The target is a penicillin-binding protein from Bacteroidota, or possibly one domain of it: MTRSNLYVTLSNGQQITCVADSSSAPEHGYIVEQLILPLLELGDAEQELALLEEHCCMNELRVNSTYRYALNLPKKAVFFYEESYNYSNDRFILGKNITNRYNAYVKSLSPKTGKL

The starting binder is a 126-residue nanobody: DVQLVESGGGLVQAGGSLRVSCAASGRTFDDYDTGWFRQAPGKEREFVAAIDRIIDFTYYADSVKGRFTISRDSAKNTVYLQMNSLKPEDTAVYYCAADRFGTNSSGRPVPGFAYWGQGTQVTVSS

In silico complex, binder last:
């Protein structure tokens, strides 16, 4: 089960954290197609929050997550990282920048969804 | 390694404003999360504000939220702390820190293997 922490700046500048509790690797398709790509099209914080609430556990971070997504919705930017957790000092550790995996998956979709 | 130099501290009246700066050399701030901490005499060093390296996510201690603003200028390789509505309780040496400060399971910034500046004194008179 692949869990991801999400750090999201909403279109109104509000900052939130939430958890995609499963199926969150980009190549699974679920989180990218059902959450991230639609978020990038909304441009409205209330709608963005509602969509996040539909797919995520809101206002938390999870220690056994594999990845981090960082979303800047005003700028329509997505970053994707490996993430681990150090149990001995209660810290998340940001690993390799693997945004290229997200971008590659998006590019592999239909021309309409893969367009910048 | 990165070297951090704070500047902009001084004496200011209560209710006033001050901006402190942290300039980095050796490496760019784009590679580091950056934070401000402060230490008053006889007290432990406490977290003030932080900004992450990925999307400039900002974090504030409850005691400064709404009064202080952290920002980053990548072109100048500098991080700022704009301090408004200053109080005598804000009197402290302000330290810049960079590296991986991380967050804990409660979502609060926790300094890790951080590089630290030597500090800049901010004094708020009543």
């Amino acid at each position: 089960m692949t869990r991801s922490n999400l750090y999201v700046t909403l279109s109104n500048g509000q900052q939130i954290t939430c958890v995609a509790d499963s199926s969150s690797a980009p190549e699974h398709g679920y989180i990218v197609e059902q959450l991230i790509l639609p978020l990038l099209e909304l441009g409205d914080a209330e709608q963005e929050l509602a969509l996040l609430e539909e797919h995520c556990c809101m206002n938390e971070l999870r220690v056994n997550s594999t990845y981090r997504y960082a979303l800047n919705l005003p700028k329509k930017a997505v970053f994707f990282y490996e993430e681990s957790y150090n149990y001995s000092n209660d810290r998340f550790i940001l690993g390799k920048n693997i945004t290229n995996r997200y971008n590659a998956y998006v590019k592999s979709l239909s021309p309409k969804t893969g367009k910048l | 390694d990165v070297q951090l130099v704070e500047s902009g501290g001084g004496l200011v009246q209560a209710g006033g404003s001050l901006r402190v700066s942290c300039a980095a050399s050796g490496r760019t701030f784009d590679d580091y999360d950056t934070g401000w901490f402060r230490q008053a005499p006889g007290k432990e060093r406490e977290f003030v504000a932080a900004i992450d390296r990925i999307i400039d996510f900002t974090y504030y201690a409850d005691s400064v939220k709404g009064r202080f603003t952290i920002s980053r200028d990548s072109a100048k390789n500098t991080v700022y702390l704009q301090m408004n509505s200053l109080k005598p309780e804000d009197t402290a040496v302000y330290y810049c820190a960079a590296d991986r400060f991380g967050t804990n399971s409660s979502g609060r910034p926790v300094p890790g293997f951080a590089y630290w500046g030597q500090g800049t004194q901010v004094t708020v008179s009543s």

The site is mostly beta strand. The nanobody's CDR2 loop lies against target residues including Y7, Q15, A70 and F79, while CDR3 runs along target D90, R91 and F92. Numbering is sequential along each chain and follows no antibody scheme. Every structure and change in binding here is computed, not measured. Each variant is built on, and compared with, the best design so far, the incumbent.

What happens with I54L and N104R? The pair is expected to reduce affinity sharply. In CDR2, I54 rested against target A70, F79, Y81 and L94, and in CDR3, N104 lay against target D90. The variant cannot be placed reliably, and neither mutation can be singled out.

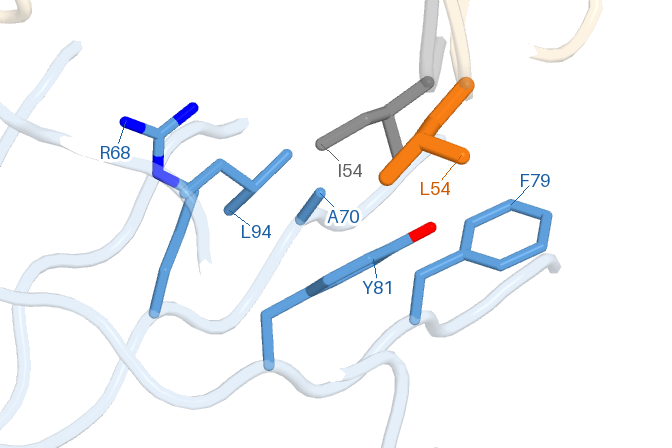
I54L beside target R68, A70, F79, Y81 and L94, with the old side chain gray, the new one orange and the target blue. Dashes in these pictures mark polar contacts in a single prediction; the text follows the consensus of the predictions, so the two can differ.

How do I55T and N104D fare? The calculation strongly disfavors them and finds no convincing pose. I55 sat among target Y7, A70, L71, N72 and F79, a largely nonpolar patch that may suit threonine poorly. An aspartate at 104 could also repel target D90.

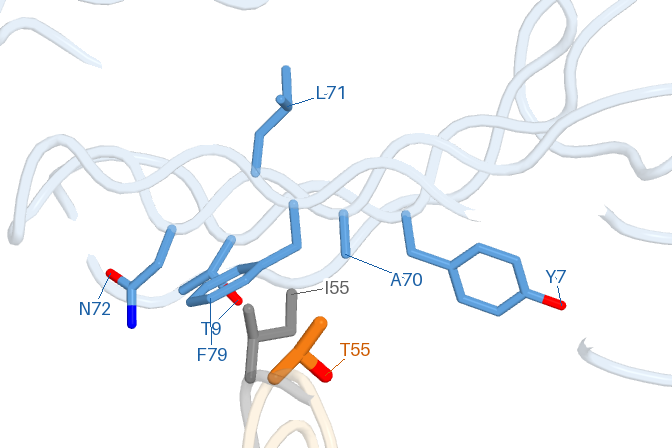
I55T overlaid on the earlier pose, with target Y7, A70, L71, N72 and F79.

What about Y59W with G107Y? The modelled interface deteriorates. W59 packs against target Y7, which the tyrosine only grazed, but Y107 finds no stable partner where glycine brushed target L61. CDR3 also loses its R100 hydrogen bond to target R91 and its N104 and S105 contacts with target D90, losses that may outweigh the new packing.

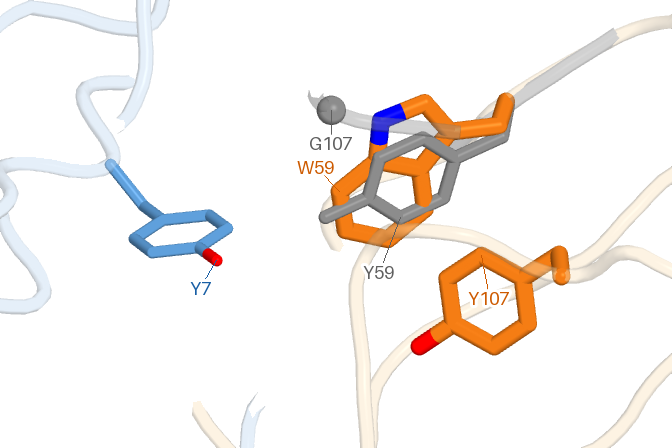
Y59W and G107Y with target Y7, the old binder overlaid on the new pose.

What does F57L do? Predicted affinity falls steeply, and the pose becomes uncertain. This CDR2 phenylalanine lay across target Y7, V8, Q15 and I16. Leucine is also hydrophobic, so the ring's broad, flat shape probably matters on these strands.

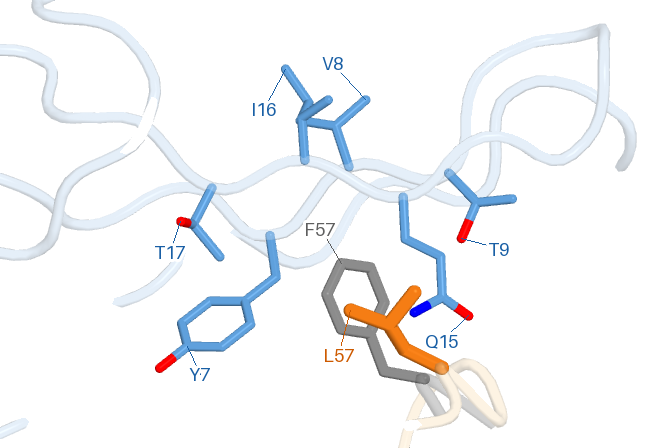
F57L overlaid on the earlier pose, with target Y7, V8, Q15 and I16.

And T103V, in CDR3? It is expected to enhance affinity and becomes the incumbent. Valine gives up threonine's hydrogen bond to target Y7 but keeps the backbone-to-backbone bond with target F92. A methyl in place of the hydroxyl may be easier to bury here. Elsewhere, F57 gains contact with target T17, and I54 loses target A70.

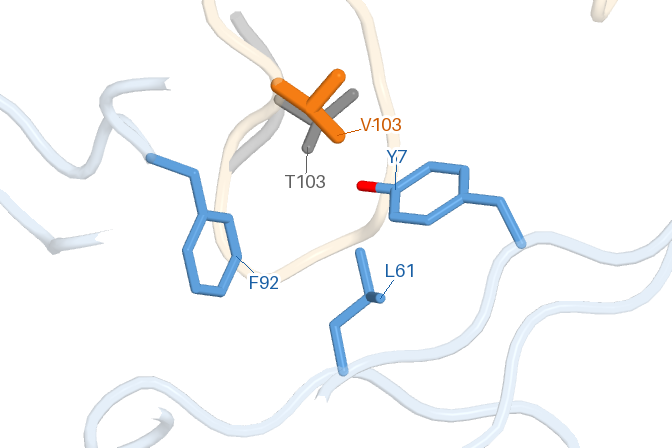
T103V with target Y7, L61 and F92.

What comes of I55T with V103I? The modelled interface deteriorates badly. I103 adds packing on target F92 and D56 forms a salt bridge with target K75, but T55 keeps only target Y7 from the isoleucine's patch. That lost packing is the likelier cause, though the mutations are not separated.

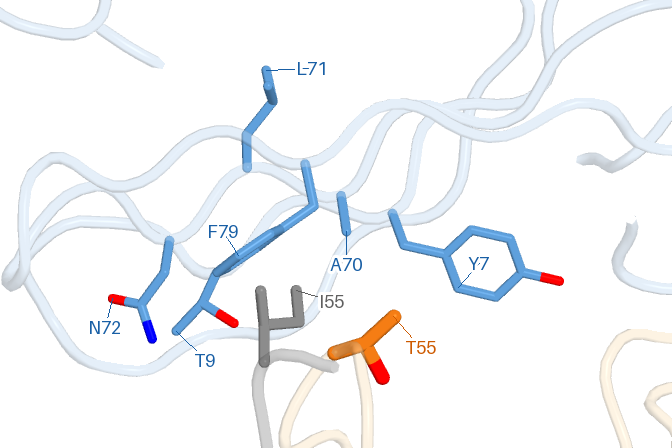
I55T with target Y7, A70, L71, N72 and F79.

How do S106R and P109V compare? The calculation favors them, and both are carried forward alongside V103. Neither CDR3 position touches the target consistently, before or after, so the contacts do not explain the gain.

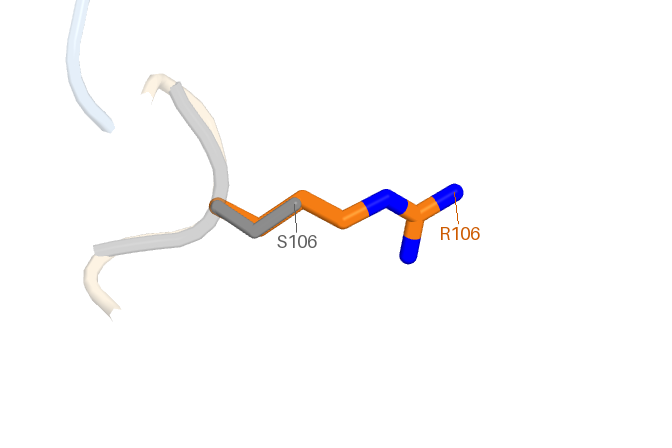
S106R, with no target residue close enough to draw.

What follows from F101M and V103F? A large drop in affinity is predicted. M101 only skims target R91, as the phenylalanine did. F103 keeps the backbone bond to target F92 and adds packing on target Y7, but S105 loses its hydrogen bonds to target D90. The bulky ring may be nudging CDR3 out of place.

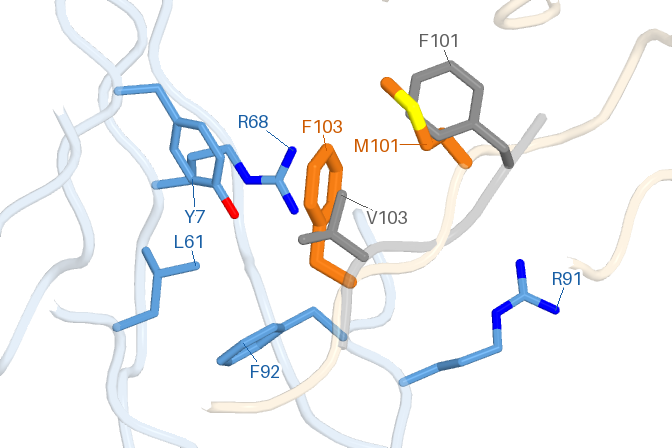
V103F and F101M with target Y7, L61, R68, R91 and F92.

Do R53S and T58V, both in CDR2, change anything? Predicted affinity is essentially unchanged, and the incumbent stays. S53 loses the arginine's faint contact with target L94. V58 keeps the backbone hydrogen bond to target Q15 while giving up the side-chain one, suggesting that the hydroxyl is dispensable.

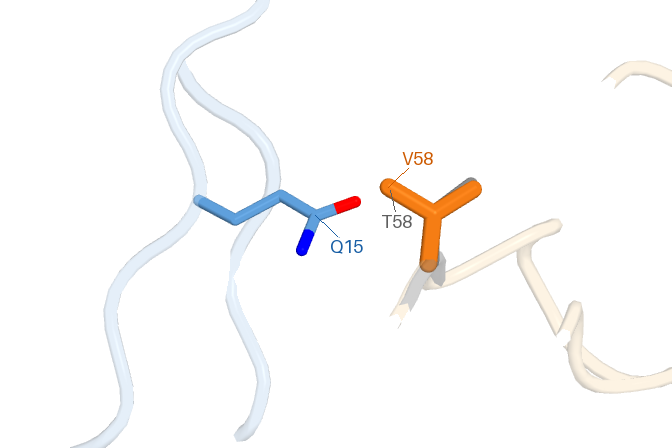
T58V with target Q15.

What happens with F57I? It is heavily disfavored by the calculation, which yields no dependable pose. In the incumbent, the ring covers target Y7, V8, Q15 and T17. Like leucine, isoleucine seems unable to stand in for that flat surface.

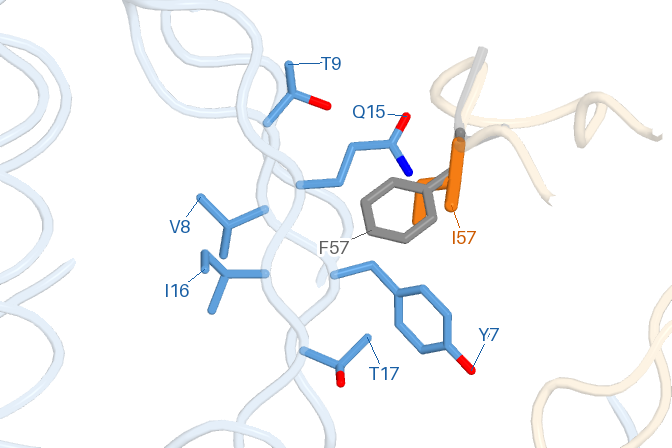
F57I overlaid on the earlier pose, with target Y7, V8, Q15 and T17.

How does R53V fare? It is expected to reduce affinity. The arginine's light touch on target L94 disappears, while I54 picks up packing there. Serine lost the same contact in a variant that held level, so the contacts leave this result unexplained.

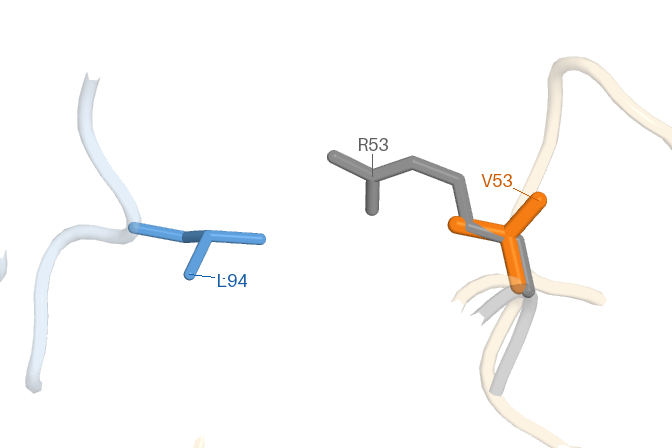
R53V with target L94.

What about I54L with T58G? The modelled interface deteriorates markedly. L54 keeps target Y81 but loses target F79, and G58 retains only the backbone bond to target Q15. D56 gains a backbone bond to that glutamine too. Poorer packing at 54 or a more flexible CDR2 could be responsible.

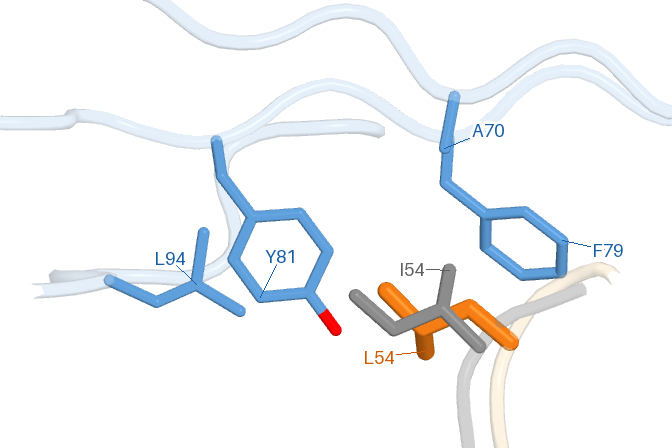
I54L with target A70, F79, Y81 and L94.

What do T58L and N104K do? They are expected to weaken binding greatly, and no pose is trustworthy. T58 bonded to target Q15, and N104 rested on target D90. Lysine might seem a natural partner for that aspartate, but target R91 is also nearby. Either mutation could account for the drop.

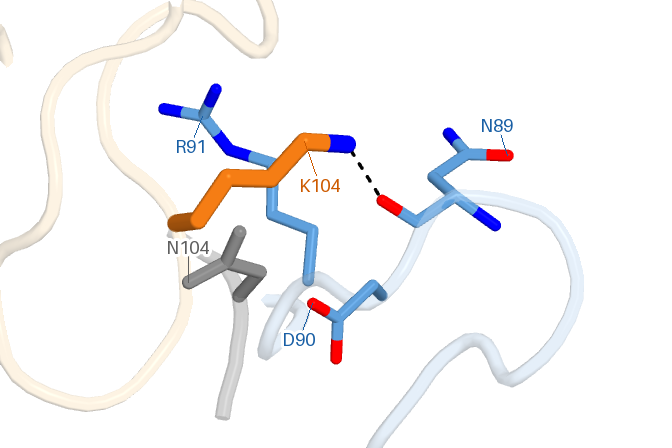
N104K with target N89, D90 and R91.

And G102Y with V110I, both in CDR3? The modelled interface improves, making this the new incumbent. Glycine only brushed target R91 and F92, whereas Y102 packs against target R91 and I93. I110 stays on target R91, as valine did. The tyrosine plausibly covers exposed nonpolar surface, including the arginine's long stem, but the gain belongs to the pair.

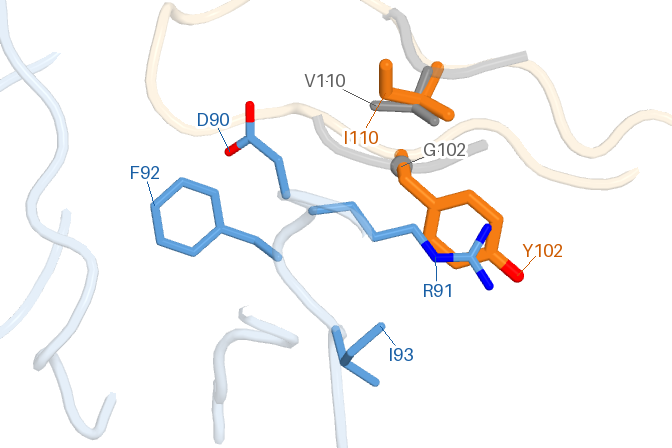
G102Y and V110I with target D90, R91, F92 and I93.

What comes of V103M and N104H? The calculation shows no clear preference, so the incumbent stands. M103 keeps the backbone bond to target F92 and reaches target Y7, while H104 still lies on target D90. However, Y102 loses target I93, and S105 trades its bonds to target D90 for a backbone bond to target Y85. Gains and losses appear to cancel.

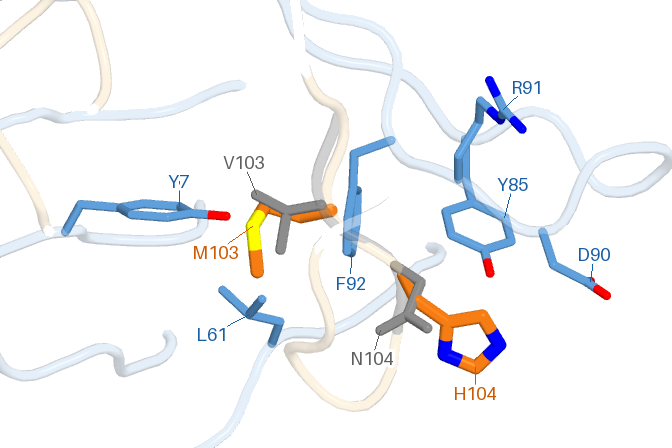
V103M and N104H with target Y7, L61, Y85, D90, R91 and F92.

How do I55G and F57Y fare? Predicted affinity drops sharply, with no reliable pose. Glycine removes the side chain that sat among target Y7, A70, L71, N72 and F79, which could be enough by itself. Whether the added hydroxyl at 57 is tolerated remains open.

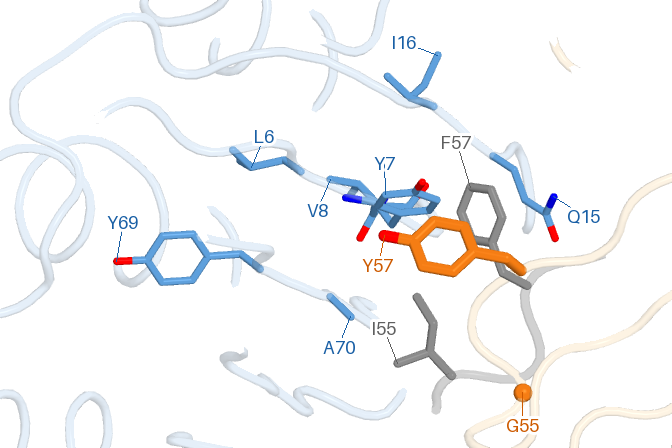
F57Y and I55G overlaid on the earlier pose, with target Y7, V8, Q15, I16 and A70.

The best design carries G102Y, T103V, S106R, P109V and V110I, all in CDR3. Its modelled pose is confident, and it is expected to bind far better than the start: DVQLVESGGGLVQAGGSLRVSCAASGRTFDDYDTGWFRQAPGKEREFVAAIDRIIDFTYYADSVKGRFTISRDSAKNTVYLQMNSLKPEDTAVYYCAADRFYVNSRGRVIPGFAYWGQGTQVTVSS

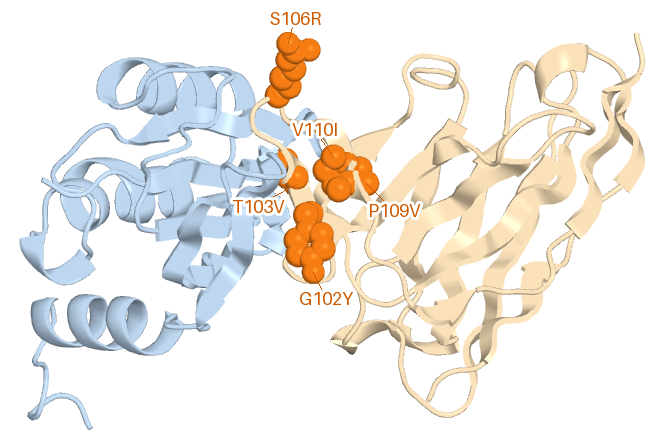
The final complex, with the target pale blue, the binder pale orange and the side chains that differ from the start as orange spheres.

For this target, the predictions favor a hydrophobic CDR2: I54 against target F79 and Y81, I55 on the patch between target Y7 and F79, and F57 across target Y7, V8, Q15 and T17. They argue most directly against aliphatic replacements for F57. Every variant that changed 54 or 55 also fared far worse, though always with a second mutation. Binder position 58 bonds to target Q15 through its backbone and appears to accept threonine or valine, while valine at 53 is best avoided.

In CDR3, the predictions favor a compact, nonpolar V103 with its backbone bonded to target F92, and Y102 together with I110 against target R91. N104 and S105 hold target D90. Histidine at 104 appears tolerable, but every variant with arginine, lysine or aspartate there lost its pose, each alongside a CDR2 mutation. R106 and V109 are favored as a pair without any lasting contact. Extra bulk deserves caution where it costs S105 its bonds to target D90, since no variant that lost them was predicted to improve.